Nanobody mutations against a TonB C-terminal domain

The binder covers one face of a helix, along with a neighboring loop and short strand, on a TonB C-terminal domain-containing protein from unclassified Deltaproteobacteria. The binder is a nanobody, and its three variable loops are called CDR1, CDR2 and CDR3.

Target sequence: MNRKPMTAALFALLTVSLLGTAAQADDLAQAIRSSVRSHQPAIAACYKAALAEQPTLEGKLVVRFVLGAGGETTDVQLENSTLGSVALEACVANLVEDWTFEDAGAPNGTVVSYPFVFKVDMELAQE

Starting nanobody: QVQLVETGGGLVQAGGSLRLSCAASGSISSIRPMGWFRQAPGKEREFVATIFRRVILTYYADSVKGRFTISRDNGKNMVYLQMHSLKPEDTAIYYCAATRGYLLTSPDDADYWGQGTQVTVSS

Here is the predicted structure of the unmutated complex.
């Protein structure tokens, strides 16, 4: 029996509240997106664990957080969720709380609302 | 080693209010959620509410939503359960619980338990 990989599809409709030009906002948004993508294996592990309990689980989770001067995340909270999975919500929120965004160069107090989109990648698995 | 000590239980009339407190001590830096469970006579221990220490996130059992509020004071390593509009069905031993994991909504999730405090709601 072939085992299919379960993956989180991260579609970044990122909102970032910035003090600056549109060009600086684009650079910051891309840096944040790149940093979140580097954590994709951990996010996928959250999803895999949640799928064991709810095999058809899909949806969107918007996590809001504030960046400190060193890029540390603070005030992490769920802004919006269509998941219906406490396990997935808690897993992702706690991962985000552990992240830092040092390379993004964000001003202290930058507010980020990052959408995580979860879709089941069905029938791709193989042995 | 983590120790959890509950206080604030007692007897109250239906419609009344109580506030439970849980003091945490020991090796608590790795604890993420803390919460409350309860066990009525002849029933299994069930989830009531959970709160996280670092993220702004709380969860409630459906039966207590809108009536109970969980809160924390990290400076004192305290977690509170404010109970309003109490019903006879809320009568139980209330247990504080904690875990090093990311989730605390089932008794099997808990790594640590307090000894419990009795709440009795008379009609």
């Amino acid at each position: 029996m072939n085992r299919k990989p379960m993956t989180a599809a991260l579609f970044a409709l990122l909102t970032v509240s910035l003090l600056g030009t549109a060009a600086q906002a684009d650079d910051l948004a891309q840096a944040i997106r790149s940093s979140v993508r580097s954590h994709q294996p951990a996010i996928a592990a959250c999803y895999k664990a949640a799928l064991a309990e709810q095999p058809t689980l899909e949806g969107k989770l918007v996590v809001r957080f504030v960046l400190g001067a060193g890029g540390e995340t603070t005030d992490v909270q769920l802004e919006n969720s269509t998941l219906g999975s406490v396990a997935l919500e808690a897993c992702v929120a706690n991962l985000v709380e552990d992240w830092t965004f040092e390379d993004a160069g964000a001003p202290n107090g930058t507010v980020v609302s990052y959408p995580f989109v979860f879709k089941v990648d069905m029938e791709l698995a193989q042995e | 080693q983590v120790q959890l000590v509950e206080t604030g239980g007692g007897l109250v009339q239906a419609g009344g209010s109580l506030r439970l407190s849980c003091a945490a001590s020991g090796s608590i830096s790795s604890i993420r959620p803390m919460g409350w469970f309860r066990q009525a006579p002849g029933k299994e221990r069930e989830f009531v509410a959970t709160i996280f220490r670092r993220v702004i996130l709380t969860y409630y059992a459906d039966s207590v939503k809108g009536r109970f509020t969980i809160s924390r004071d990290n400076g004192k390593n305290m977690v509170y359960l404010q109970m309003h509009s109490l019903k006879p069905e809320d009568t139980a031993i209330y247990y504080c619980a904690a875990t090093r994991g990311y989730l605390l909504t089932s008794p099997d999730d808990a790594d640590y338990w307090g000894q419990g405090t009795q709440v009795t709601v008379s009609s």

Numbering runs sequentially along each chain, with no antibody numbering scheme. The target's helix spans V86 to D98 at this site, the loop supplies D75 and V76, and the strand supplies Q77 and L78. Every structure and binding change here is computed from modelled interfaces, and none is measured. Mutations are always in the nanobody, and each design is made from and compared with the template, the best sequence so far.

Q: Nanobody F52 rests on target A90 and N94, L57 on L78 and A90, and L103 on V86 and A87. What does F52L/L57D/L103M do?

A: Predicted affinity falls sharply, and no reliable binding mode emerges. Aspartate puts a charge against a nonpolar patch, a plausible cost, though the other mutations may contribute.

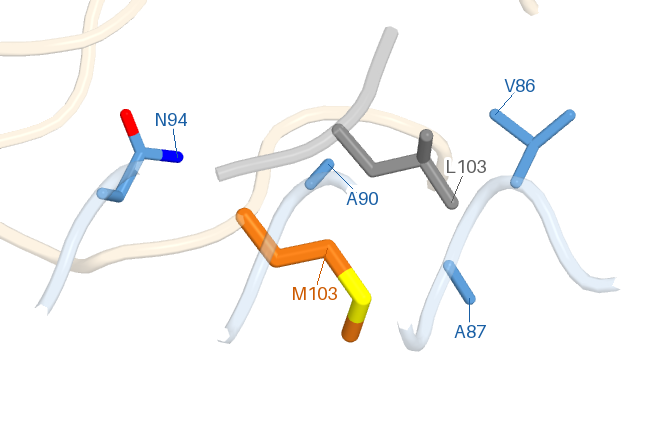
L103M is shown near target V86, A87, A90 and N94, with the old side chain gray, the new one orange and target residues blue. Each close-up shows one of several predicted models, with close polar atoms joined by dashes; the text goes by what most predictions agree on, which may be fewer bonds.

Q: Nanobody Y59 touches target V86 and hydrogen-bonds to E89. How does F52I/Y59H fare, changing it along with the ring over A90 and N94?

A: It badly underperforms in silico, with no dependable placement. Histidine is shorter than tyrosine and may miss E89, while branched isoleucine may fit the helix poorly.

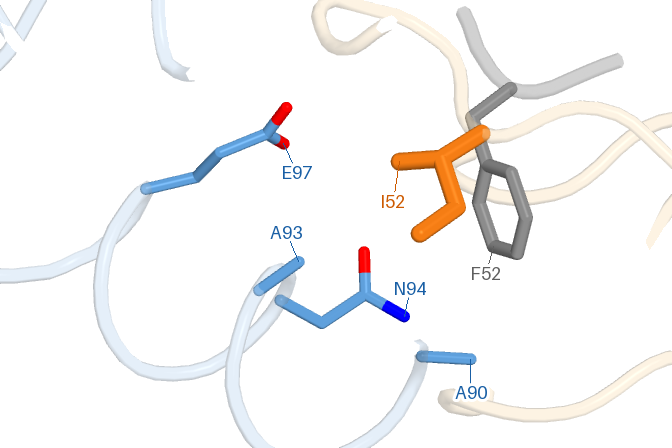
F52I is shown with target A90, A93, N94 and E97.

Q: Nanobody I56 lies against target D75 and Q77, and its backbone hydrogen-bonds to that of V76. P33 and T99 have no steady target contact. What follows from P33E/I56R/T99K?

A: Predicted binding is greatly reduced, and the pose is uncertain. Arginine could in principle pair with D75, but three new charges may disturb the packing or the nanobody's own loops.

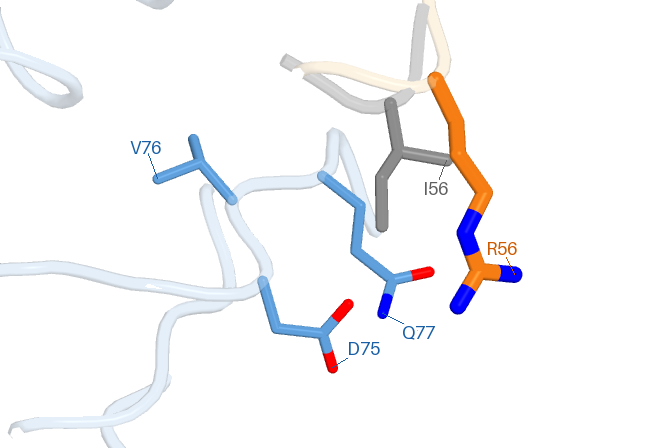
I56R is shown beside target D75, V76 and Q77.

Q: Nanobody R32 forms a salt bridge with target D98, and Y102 lies on C91 and N94. What is the effect of R32S/Y102I?

A: The pair is computed to be strongly unfavorable and yields no convincing complex. Serine cannot make the salt bridge, and isoleucine lacks tyrosine's reach and polar group. Either could matter.

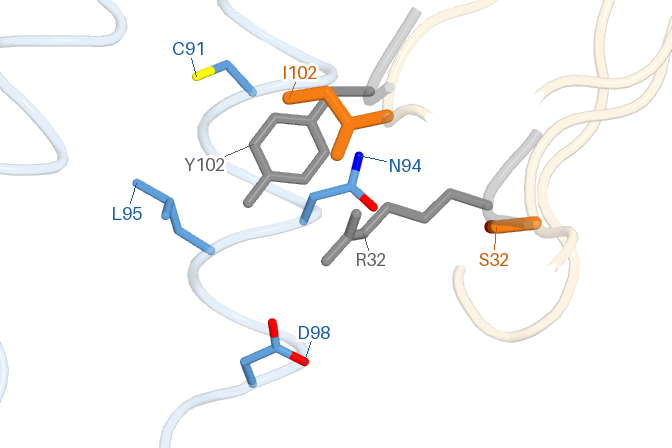
R32S and Y102I are shown with target C91, N94, L95 and D98.

Q: What about I56M/L103R, which changes the residues against target D75 and Q77 and against V86 and A87?

A: Predicted affinity drops steeply, with no settled pose. V86 and A87 offer arginine no compensating charge, and flexible methionine may hold CDR2 less firmly than isoleucine.

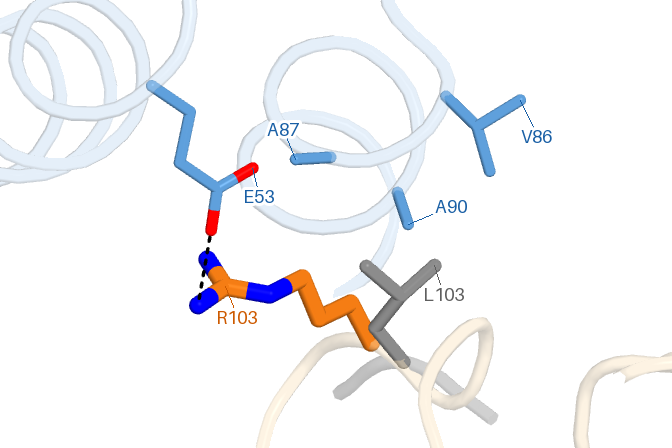
L103R is shown with target E53, V86, A87 and A90.

Q: Nanobody Y59, Y102 and L103 meet the helix at V86, A87, E89, C91 and N94. How does Y59F/Y102W/L103W compare?

A: It is predicted to be severely damaging, and its placement is unreliable. Phenylalanine lacks the hydroxyl for E89, and two tryptophans may crowd the helix.

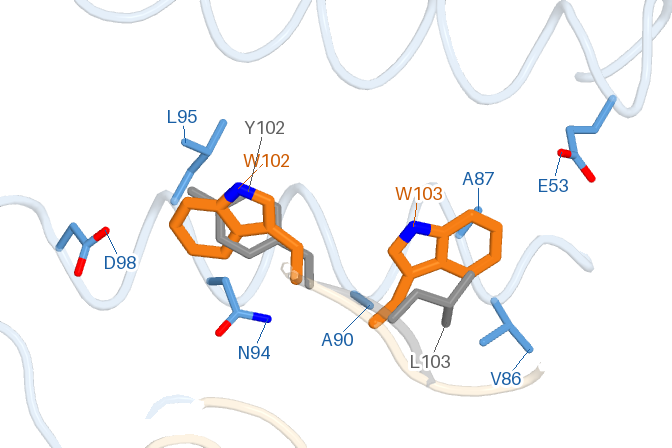
Y102W and L103W, laid onto the template's pose, are shown near target V86, A87, A90 and N94.

Q: I56E/Y102F/L103P alters the contacts with target D75 and Q77, C91 and N94, and V86 and A87. What happens?

A: Predicted binding is much reduced, and no clear binding mode remains. Glutamate may be repelled by D75, and proline may bend CDR3. The loss of tyrosine's hydroxyl cannot be judged separately.

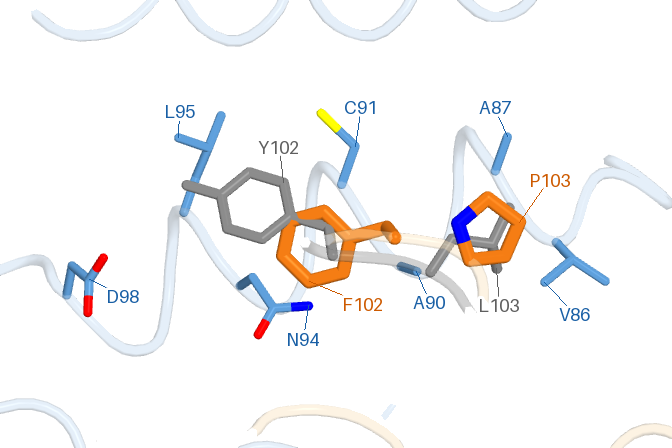
Y102F and L103P are shown with target V86, A87, C91 and N94.

Q: What comes of F52I/I56E, at the residues covering target A90 and N94 and target D75 and Q77?

A: The design underperforms by a wide margin in silico and lacks a trustworthy pose. An acid beside D75 is again suspect, but both mutations have appeared in poor designs, and neither is tested alone.

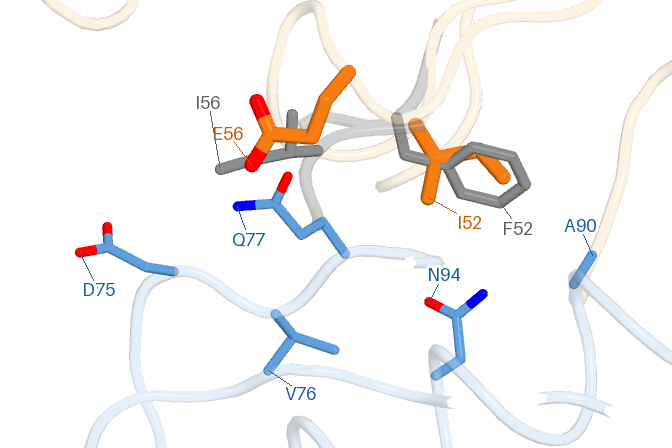
F52I and I56E, laid onto the template's pose, are shown with target D75, V76, Q77, A90 and N94.

Q: Nanobody I56 meets target D75 and Q77, while L57 meets L78 and A90. What does swapping them, I56L/L57I, do?

A: Predicted affinity falls a long way, and the model cannot place the nanobody with confidence. Size and hydrophobicity are conserved, so the position of each side chain's branch may matter beside the backbone bond to V76.

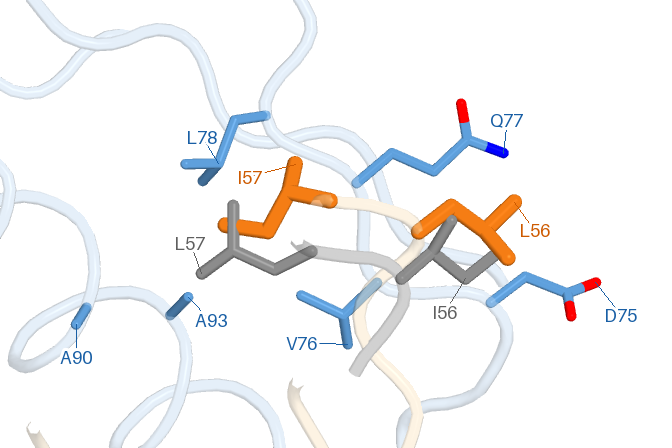
I56L and L57I are shown with target D75, V76, Q77, L78 and A90.

Q: Nanobody V55 nestles among target V76, A93, N94 and E97, and Y102 covers C91 and N94. What is the result of V55I/Y102Q?

A: Predicted binding is improved, and this becomes the template. I55 touches V76, A93 and E97, while Q102 makes a hydrogen bond to N94 involving the backbone. Nanobody R32 now touches N94, and F52 largely leaves A90 and N94. Fuller packing at 55 or the new bond could explain the gain.

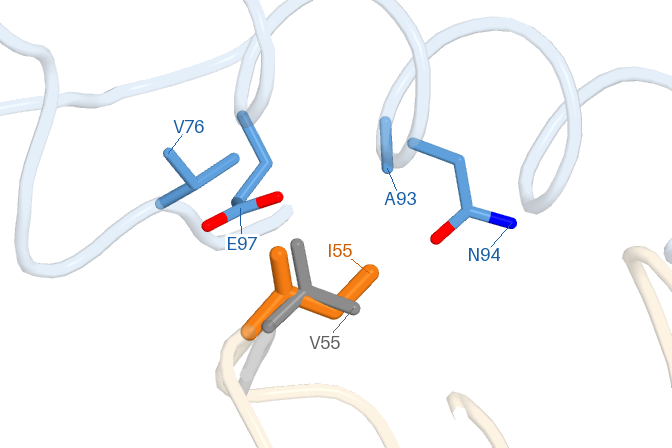
V55I is shown among target V76, A93, N94 and E97.

Q: Nanobody F52 now only grazes target A90 and N94, and Q102 bonds to N94. How does F52Q/Q102Y perform?

A: It outperforms the template in silico and replaces it. Q52 hydrogen-bonds to N94, and the restored Y102 lies on C91, N94 and L95. I55 gains contact with N94 and Y59 bonds to the V86 backbone, while R32 stops packing against N94. An amide probably suits N94 better than a loosely held ring, though the returning tyrosine may share the credit.

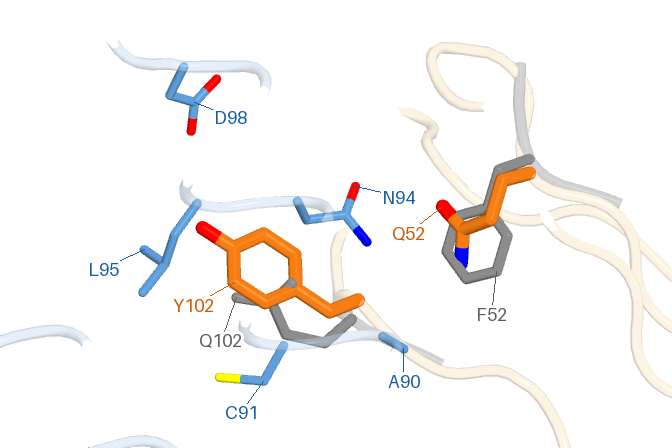
F52Q and Q102Y are shown with target A90, C91, N94 and L95.

Q: Here nanobody R32 hydrogen-bonds to target N94 and forms salt bridges with E97 and D98, while M34 has no steady contact. What does R32F/M34I bring?

A: It is computed to be highly unfavorable, with no credible pose. Phenylalanine can make none of those polar interactions, and M34I may also alter the packing beneath CDR1.

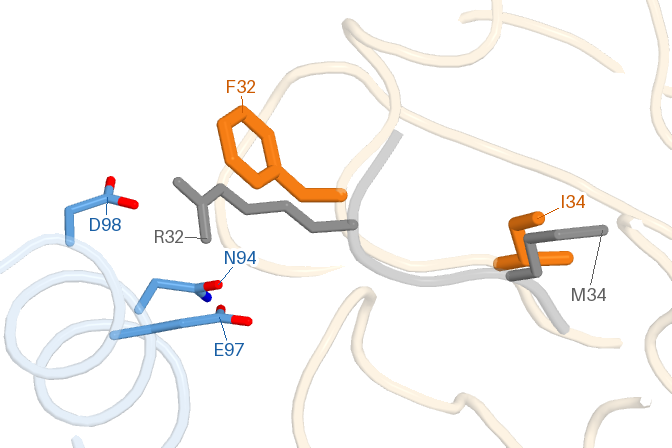
R32F and M34I are shown with target N94, E97 and D98.

Q: Nanobody I55 touches target V76, A93, N94 and E97, whereas P33 and T99 make no steady contact. What about P33V/I55V/T99S?

A: Predicted affinity rises, and this is the new template. V55 keeps V76, A93 and E97, and neither V33 nor S99 steadily touches the target. The R32 bridge to E97, the Y59 bond to the V86 backbone and the Y102 contact with L95 all disappear. The contacts do not explain the gain, which might come from loop shape.

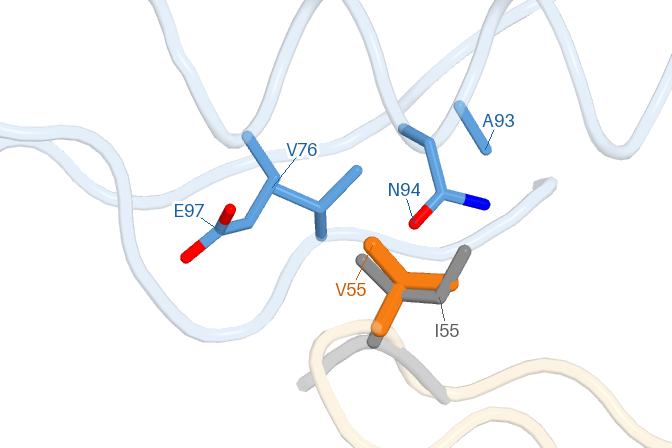
I55V is shown among target V76, A93, N94 and E97.

Q: Nanobody R32 pairs with target D98, L57 covers L78 and A90, and Y59 meets V86 and E89. How does R32E/L57A/Y59L fare?

A: Predicted binding is drastically reduced, leaving the pose in doubt. Glutamate would face a like charge, alanine covers less nonpolar surface, and leucine cannot bond to E89.

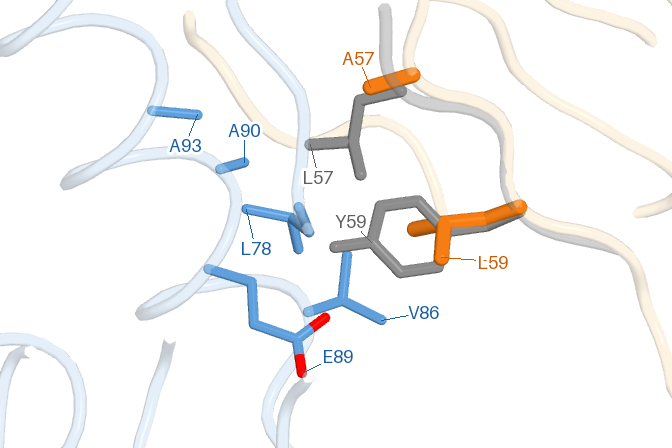
L57A and Y59L, laid onto the template's pose, are shown with target L78, V86, E89 and A90.

Q: Nanobody R54 lies along target E97, L57 sits on L78 and A90, and T105 just brushes V86. What is the effect of R54E/L57I/T105D?

A: It is predicted to be very damaging, and no firm pose emerges. Added acids may be repelled by a helix carrying E89, E97 and D98. L57I also appeared in the poorly performing swap, so shape may contribute.

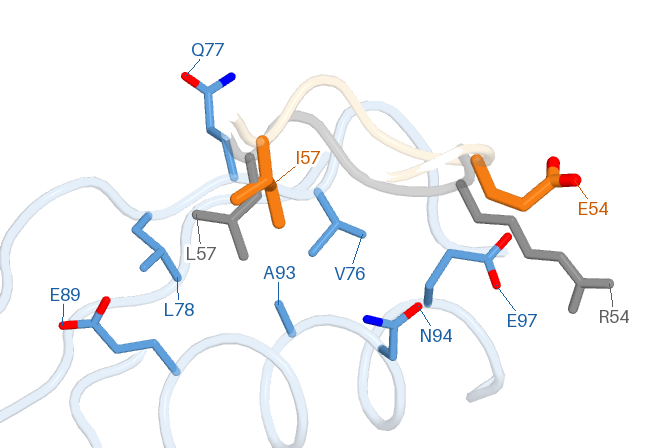
R54E and L57I, laid onto the template's pose, are shown with target L78, E89, A93 and E97.

Q: Nanobody Q52 bonds to target N94, I56 lies against D75 and Q77, and V33 has no steady contact. What does V33E/Q52F/I56V do?

A: Predicted affinity plunges, and the binding mode is unclear. Phenylalanine gives up the N94 bond, but earlier templates accommodate it, so the acid at 33 or the smaller residue at 56 probably contributes.

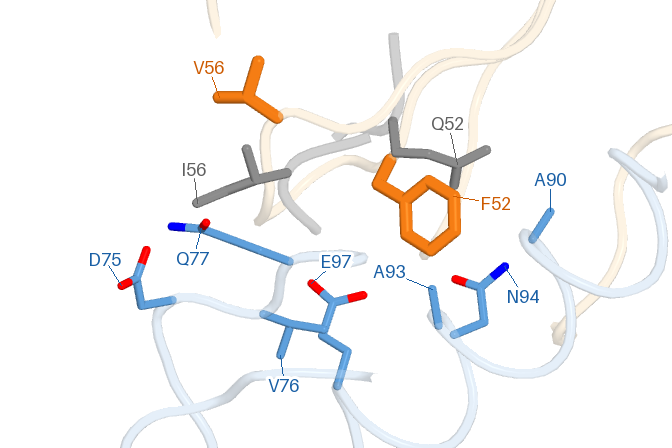
Q52F and I56V are shown with target D75, V76, Q77, A90 and N94.

Q: Nanobody L57 touches target L78 and A90, Y102 touches A90, C91 and N94, and L103 touches V86 and A87. How does L57F/Y102W/L103F compare?

A: It greatly underperforms in silico. F57 keeps its partners and adds V86, but W102 loses A90, F103 loses V86, and Y59 no longer bonds to E89. The larger rings seem to displace their neighbors instead of improving the fit.

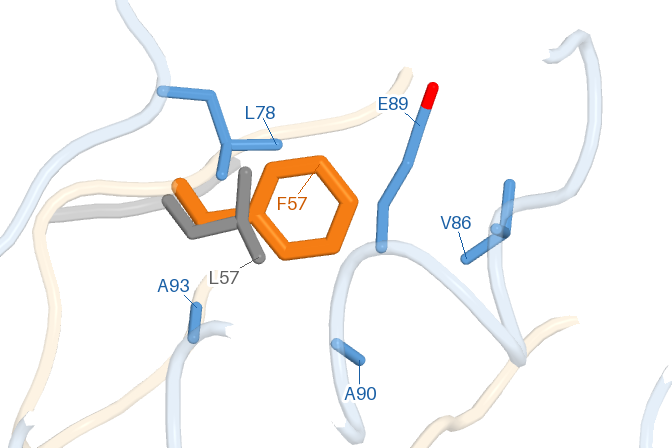
L57F is shown with target L78, V86, E89, A90 and A93.

Q: Nanobody V55 contacts target V76, A93 and E97, and I56 lies against D75 and Q77 while bonding to the V76 backbone. What follows from V55P/I56V?

A: The pair is computed to be strongly unfavorable, without a reliable pose. Proline may distort CDR2 beside that backbone bond, and valine at 56 offers less surface.

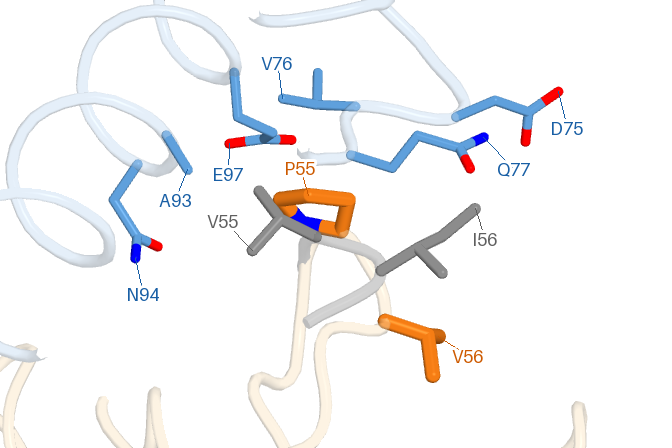
V55P and I56V, laid onto the template's pose, are shown with target D75, V76, Q77, A93 and E97.

The best design overall comes from the P33V/I55V/T99S step and differs from the start by P33V/F52Q/T99S. Its predicted binding is greatly improved over the start, and its interface is modelled with confidence.

Final nanobody: QVQLVETGGGLVQAGGSLRLSCAASGSISSIRVMGWFRQAPGKEREFVATIQRRVILTYYADSVKGRFTISRDNGKNMVYLQMHSLKPEDTAIYYCAASRGYLLTSPDDADYWGQGTQVTVSS

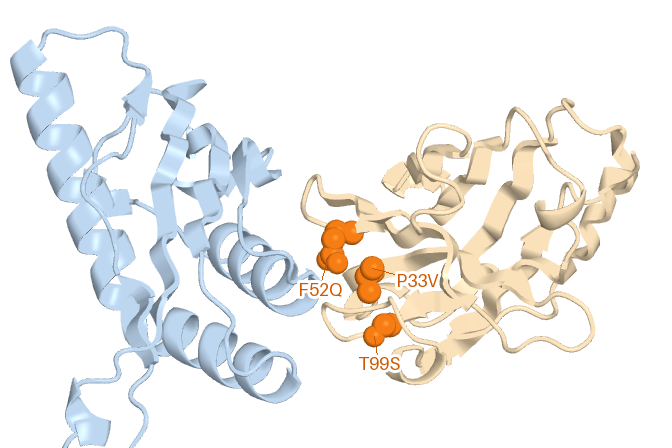
The whole final complex is shown with the target pale blue, the nanobody pale orange and the side chains that differ from the start as orange spheres.

The predictions favor a binder that fits the helix's nonpolar patches closely and supplies partners for its polar residues. CDR2 carries much of the interface: glutamine at 52 for target N94, valine or isoleucine at 55 against V76 and A93, isoleucine at 56 with its backbone bonded to V76, leucine at 57 over L78 and A90, and tyrosine at 59 for V86 and E89. Arginines at 32 and 54 suit the target's D98 and E97. In CDR3, leucine at 103 covers V86 and A87, and tyrosine at 102 covers C91 and N94, although glutamine also appears there in an improved design. V33 and S99 accompany a predicted gain without steady target contact.

The predictions disfavor acids near the target's acidic residues, charges on its nonpolar patches, larger rings at 57, 102 and 103, and proline at 55 or 103. Even conservative replacements at 56 and 57 appear only in poor designs. Because every design combines mutations, these preferences for individual positions remain inferences.